The surface that the binder covers on its target, the terminase small subunit, is mostly helical, with hydrophobic side chains interspersed among polar and charged ones. The binder is a 65-residue miniprotein that lays two helices against it.

Target sequence: MTNIKSQDPISMEDLQDYFRFVVHKDVKDEKHAKKIKRISRRVITMSDATMLYKALDQYQENLIGLLMETISVQESVLRKLGATDDMFKEAAEEYTKAVEETVKEQTEVQEKLEAAKEEMEGK

Starting binder sequence: SRRMMRILNSLERQLEEMAEFLRELYEEAKRRGDDDDAAIASQYMSGVRRKKKLVQKLMRRVARQ

Predicted starting complex, target first:
């Protein structure tokens, strides 16, 4: 048994609906979110998967290109205003540290929840 | 800016979902013994990883600003 939920081929309409969700992130409510999740688990052909991948790849490459251009222009303006390489390095390090602290805090909360769960179960 | 970071976060999450989807396709192809499908899924996962690294680099650059 290789199918977790459905053996039916995904319709082109459902595949397009999934693509619109992936691109636009517009979810109306939890019922819509559950539908999208169900679609994502359906069996599709490799031809369908290839079409979806290539459409998403093209969209993502175009968007990344636009963001790179915008970020580069903004960096150039900041340098003209006096920003130094050291200032950029310091800001990047501060961001990375803040993200790592957030991840560490989430991990510590999860560990405390698991420990408390084990203590209650042992009693 | 804040808008740009939101777009980059959305892209990163999108790429993570694509990687999960492709991993499921890969595992299913391996269970079927379909090496051709598994190779295609693996190739696409490599492309997703490359784009994810680019997005993460851009997020760090935006954070400098």

All structures and outcomes here are computed, so every statement about binding rests on a prediction for the interface, not a measurement. Each step alters the best design so far, called the template, and is compared with it.

Step 1 is I7→T/F21→I/Y44→D, and the modelled interaction gets weaker. The binder's F21 rests against target I44 and A49, whereas isoleucine finds no lasting partner. Binder Y44 lies against target T50 and Y53, while the short, charged aspartate only grazes Y53. Threonine at position 7 trades target L67 for L63. Losing aromatic surface is a plausible cause, but the changes cannot be judged separately here. The starting design remains the template.

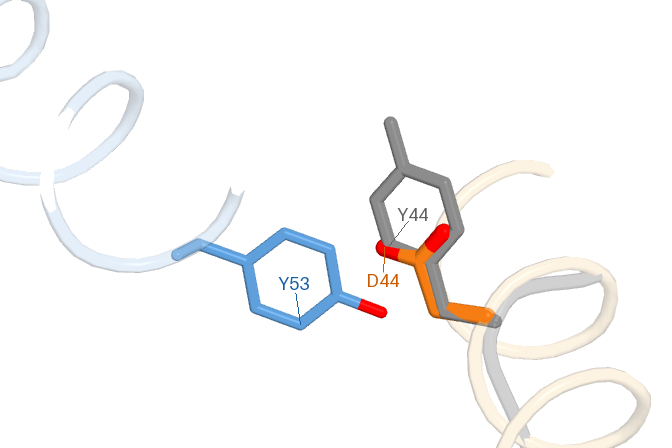
Y44→D near target Y53, with the old binder laid onto the new pose, the old side chain gray, the new one orange and target residues blue. Here and below, any dashes link polar atoms that lie close in one sampled model; only those that persist from model to model count as bonds in the text.

With L58→F in step 2, the modelled interaction becomes much weaker. In the template, this leucine on the second helix sits against target M68 and I71. The variant cannot be placed reliably on the target, so there are no new contacts to read. A rigid aromatic ring may be too bulky for a space that suits leucine, and L58 stays.

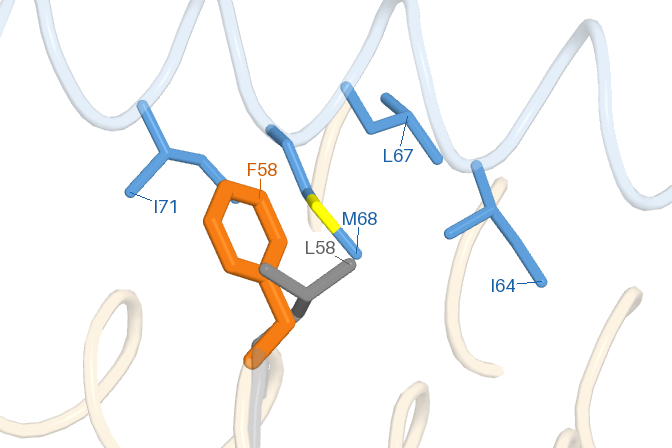
L58→F, laid onto the earlier design's pose, with target I64, L67, M68 and I71.

Step 3, L25→Y/Y44→I/M59→L, weakens the modelled interaction sharply and leaves the binder's position uncertain. In the template, binder L25 just brushes target A49 and binder M59 has no regular partner. Of the three, only binder Y44 is well engaged, with target T50 and Y53. Its loss is a natural suspect, although a large tyrosine at position 25 could also disturb the fit. None of these changes is kept.

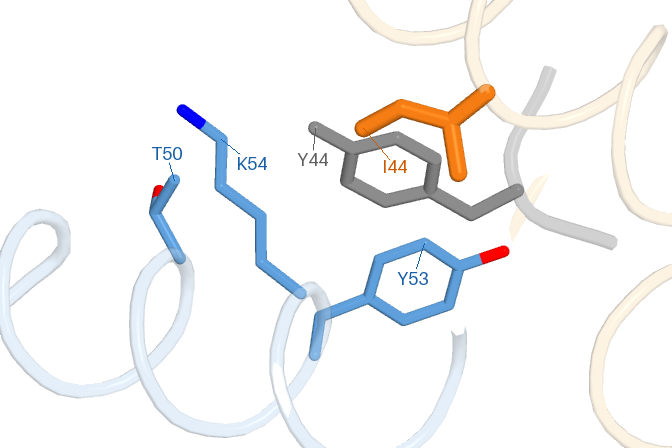
Y44→I with target T50, Y53 and K54.

Step 4 makes the single change R60→I, and the modelled interaction gets stronger. The arginine, on the binder's second helix, makes no lasting contact with the target, but isoleucine settles against target A92 and Y95. A methyl group and an aromatic ring are good company for a compact hydrophobic side chain, so the gain probably comes from newly buried nonpolar surface. This variant becomes the template.

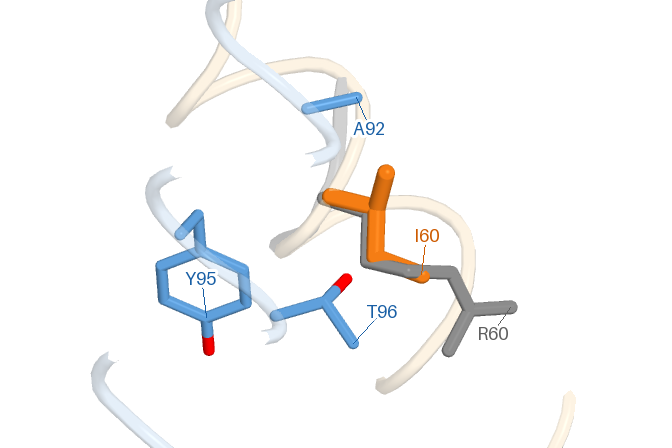
R60→I with target A92, Y95 and T96.

L11→M follows in step 5, giving a much weaker modelled interaction. On the binder's first helix, leucine and methionine both touch target Q60, L63 and I64. Farther away, binder I60 loses its contact with target Y95. These modest differences do not explain so large a drop. The template keeps its leucine.

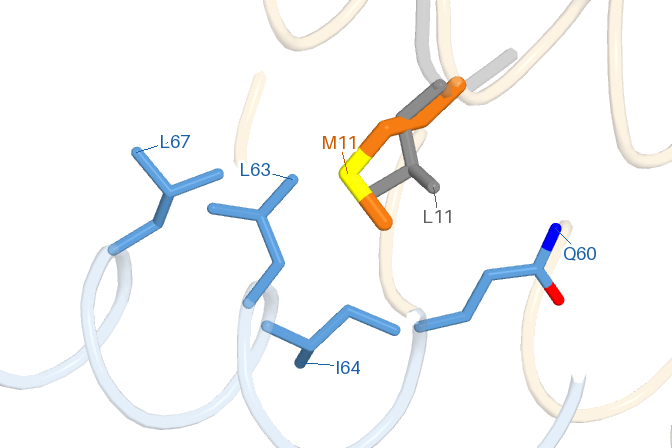
L11→M with target Q60, L63, I64 and L67.

In step 6, V48→I leaves the modelled interaction about the same. The valine, on the second helix, only just reaches target Y53. Isoleucine, one carbon larger, makes fuller contact with it, and binder L54 also picks up target M68. Added contact does not always bring a predicted benefit, and the valine is retained.

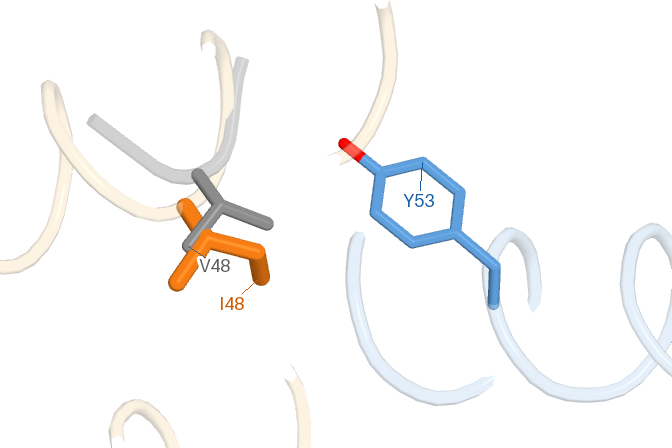
V48→I beside target Y53.

Step 7 is K51→H, and the modelled interaction gets far weaker. The binder's K51 forms a salt bridge with target D57, hydrogen-bonds to Q60 and lies against E61 and I64. Lysine suits this setting because it carries a positive charge at the end of a long, flexible hydrocarbon chain. Histidine is shorter and mostly uncharged at neutral pH, which may be why no dependable arrangement of the complex emerges. The change is dropped.

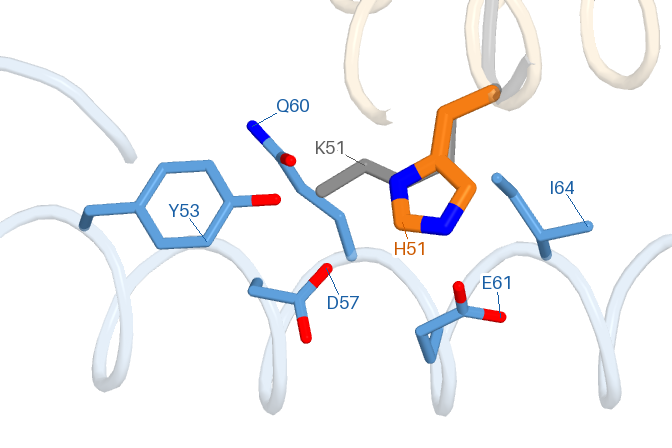
K51→H, laid onto the earlier design's pose, with target Y53, D57, Q60, E61 and I64.

At the same position, K51→S in step 8 also makes the modelled interaction much weaker, with no trustworthy placement of the binder. Serine can form hydrogen bonds, but it has neither the charge to pair with target D57 nor the length to cover target I64 as lysine does. It is too small for crowding to be a likely cause, so the loss of lysine's own contacts is the better explanation. The template is unchanged.

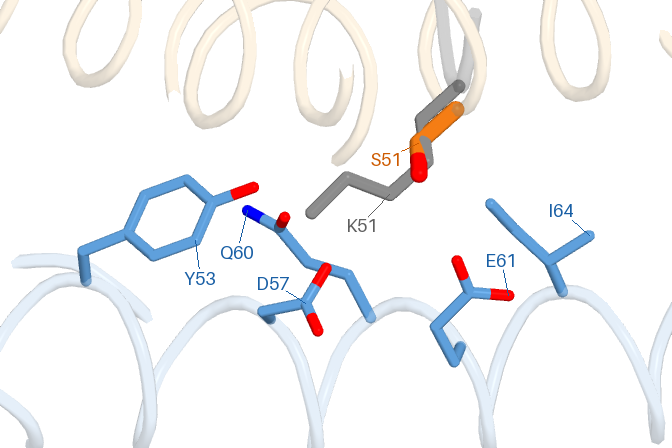
K51→S, laid onto the earlier design's pose, with target Y53, D57, Q60, E61 and I64.

Step 9, R64→A, strengthens the modelled interaction. Near the end of the second helix, the arginine forms a salt bridge with target E75 and touches F88, A91 and A92. Alanine gives up the bridge but keeps those hydrophobic neighbours, and binder L54 gains contact with target I64. An exposed salt bridge is often worth little, and a small, helix-favoring residue may sit more easily against this nonpolar patch. The template now carries R60→I/R64→A.

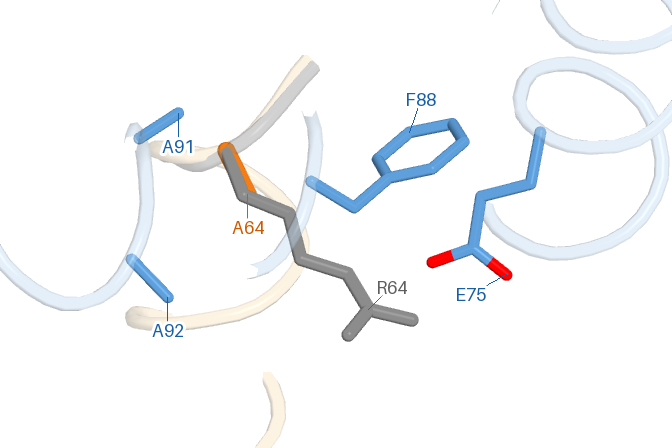
R64→A with target E75, F88, A91 and A92.

After K51→I in step 10, the modelled interaction is far weaker, and the binder's placement is unresolved. Isoleucine could in principle stand in for lysine's hydrocarbon chain against target I64, but it cannot form the salt bridge to D57 or the side-chain hydrogen bond to Q60. Hydrophobic bulk alone is apparently no substitute, so the lysine remains.

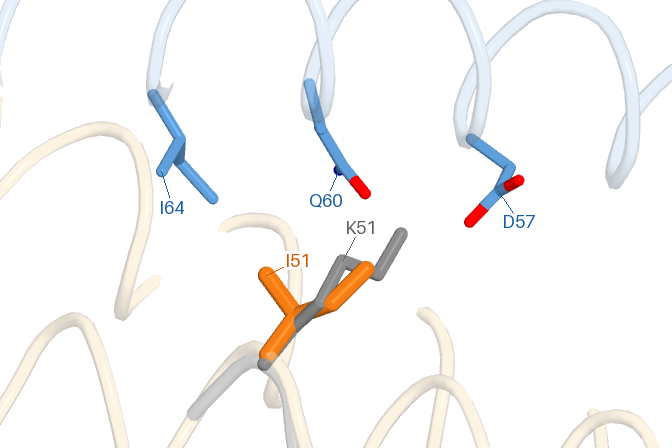
K51→I, laid onto the earlier design's pose, with target D57, Q60 and I64.

Step 11 combines L15→K/A64→L/Q65→H, and the modelled interaction weakens greatly. The new lysine on the first helix bridges to target D57 and hydrogen-bonds to Q60, while binder K51 loses its hold on target Q60 and I64 and gains a bridge to E61. Leucine at binder position 64 keeps alanine's partners. At the binder's tip, histidine replaces a hydrogen bond to the backbone of target I71 with one to Q74. The two lysines may compete for one site, though no single change can be blamed. All three are discarded.

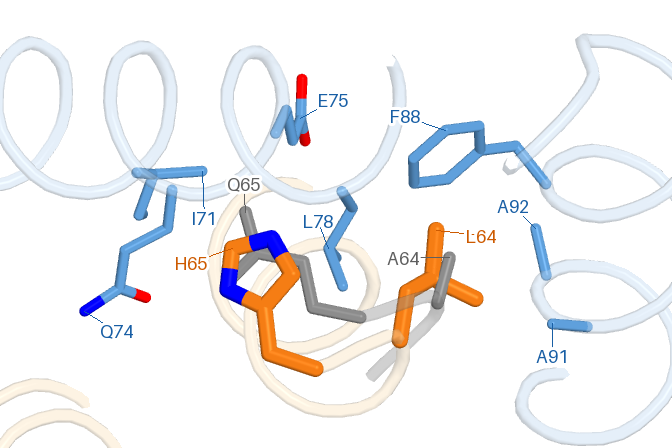
Q65→H and A64→L with target I71, Q74, E75, L78, F88, A91 and A92.

I7→T on its own, in step 12, makes no appreciable difference to the modelled interaction. Threonine is branched like isoleucine and touches the same target residues, L63 and L67, despite being smaller and more polar. This hints that the aromatic replacements mattered more in step 1, although the template was different then. Isoleucine stays.

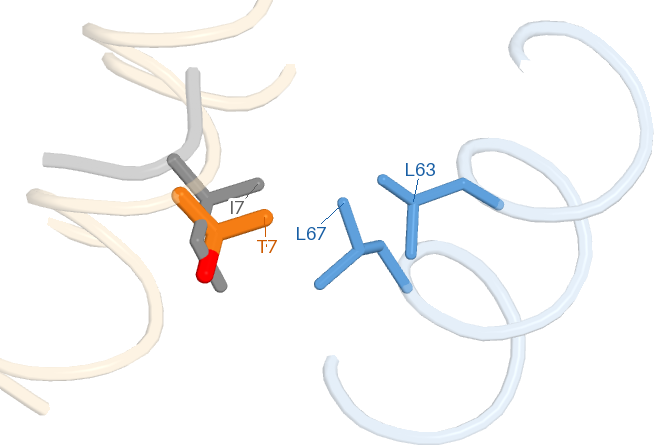
I7→T with target L63 and L67.

Step 13 applies L11→M to the current template, and the modelled interaction is essentially unchanged. Methionine keeps leucine's contacts with target Q60 and I64, adds L63 and makes a backbone hydrogen bond to Q60. Binder M18 and F21 gain target L52, but other contacts disappear, including the hydrogen bond from binder K51 to target Q60. The template differs from that of step 5 only by R64→A, so the effect of this methionine seems to depend on context or on small shifts in the predicted pose. It is not adopted here.

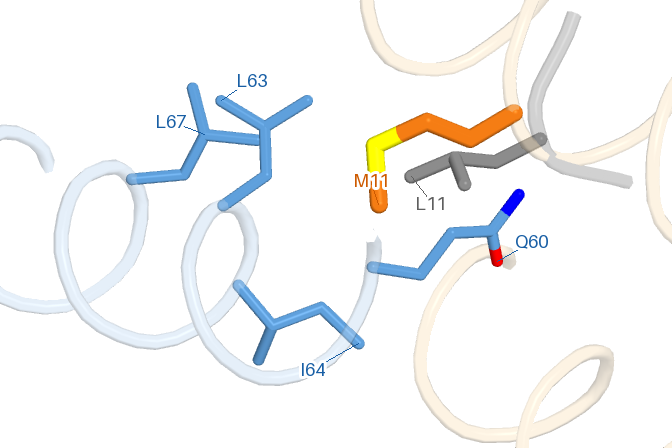
L11→M with target Q60, L63, I64 and L67.

With S10→R in step 14, the modelled interaction holds roughly level. This serine on the first helix has no consistent target partner, and even the long arginine merely skims target V23, forming no salt bridge. The position appears peripheral, and the serine is left in place.

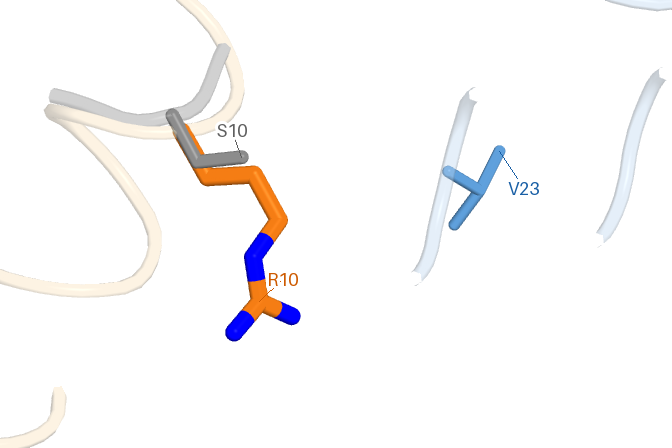
S10→R near target V23.

Step 15 brings together L11→M/F21→L/Q65→L, and the modelled interaction gets stronger. Methionine makes the same contacts as in step 13. Leucine at binder position 21 gives up the ring's contact with target A49 and lightly touches Y18, I44 and L52. At the tip, leucine loses glutamine's hydrogen bond to the backbone of target I71 but lies against I71, Q74 and E75. Binder Y44 also gains a hydrogen bond to target T50. Since L11→M alone is neutral on this template, the gain probably needs at least one of the new leucines, but neither is tested alone. All three changes enter the template.

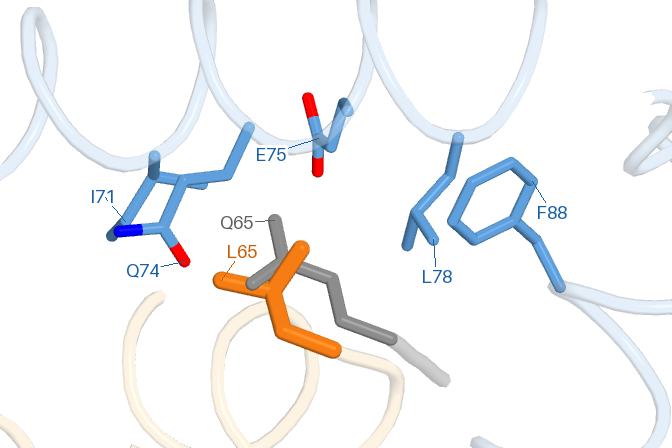
Q65→L with target I71, Q74, E75, L78 and F88.

Step 16, L65→I, leaves the modelled interaction much as it is. Isoleucine at the binder's tip retains the contacts with target I71, Q74 and E75 and also reaches L78. This terminal position seems to accept either branching pattern, and the template keeps leucine.

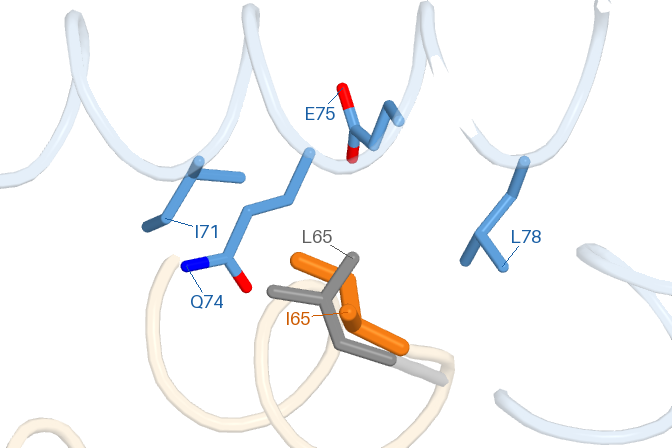
L65→I with target I71, Q74, E75 and L78.

In step 17, L15→F/E17→I/K51→E makes the modelled interaction much weaker, and the complex has no reliable pose. In the template, binder L15 touches target Q60, binder E17 grazes target V22, and binder K51 bridges to both target D57 and E61. Glutamate would put a negative charge beside those two acids. Repulsion fits the earlier results at position 51, though the other changes may contribute. The variant is set aside.

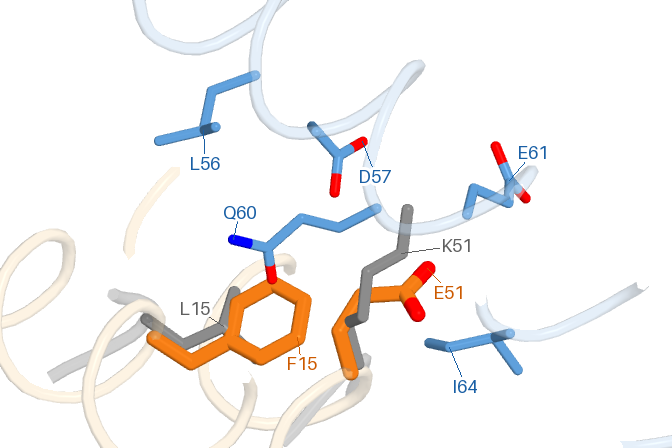
K51→E and L15→F with target L56, D57, Q60, E61 and I64.

The best design overall is the template from step 15, which differs from the start by L11→M/F21→L/R60→I/R64→A/Q65→L. Its modelled interaction is much stronger than the starting design's, and its interface is predicted with confidence.

Final binder sequence: SRRMMRILNSMERQLEEMAELLRELYEEAKRRGDDDDAAIASQYMSGVRRKKKLVQKLMIRVAAL

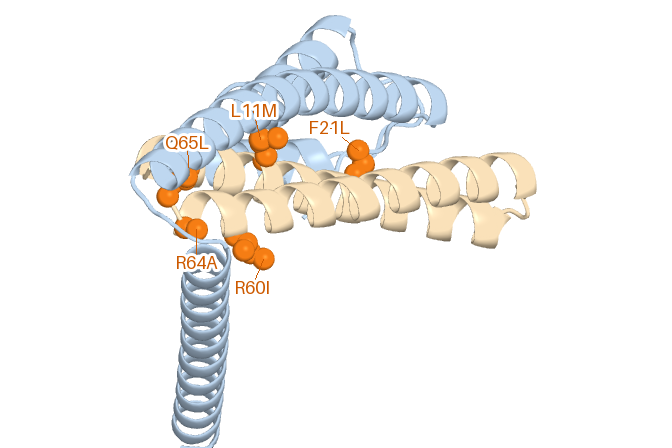
The whole final complex, with the target pale blue, the binder pale orange and side chains that differ from the start as orange spheres.

Against this target, the predictions favor a long, positively charged side chain at binder position 51, where lysine meets target D57 and E61 and lies along I64. Around it, they favor hydrophobic cover for the same target helix: binder M4, L8, M11, M18 and L58 together contact target Y53, L56, L63, I64, L67, M68 and I71. Tyrosine at binder position 44, against target T50 and Y53, looks worth keeping, though it is only ever replaced alongside other changes.

Toward the binder's C-terminus, the predictions prefer nonpolar residues to arginine at two positions: isoleucine at 60, facing target A92 and Y95, and alanine at 64, facing target F88. Leucine and isoleucine serve about equally at binder position 65, and positions 7, 10 and 48 tolerate the changes tried singly. What the predictions disfavor is removing the lysine at binder position 51 or putting phenylalanine at 58 and, less certainly, adding a second lysine that could compete for target D57.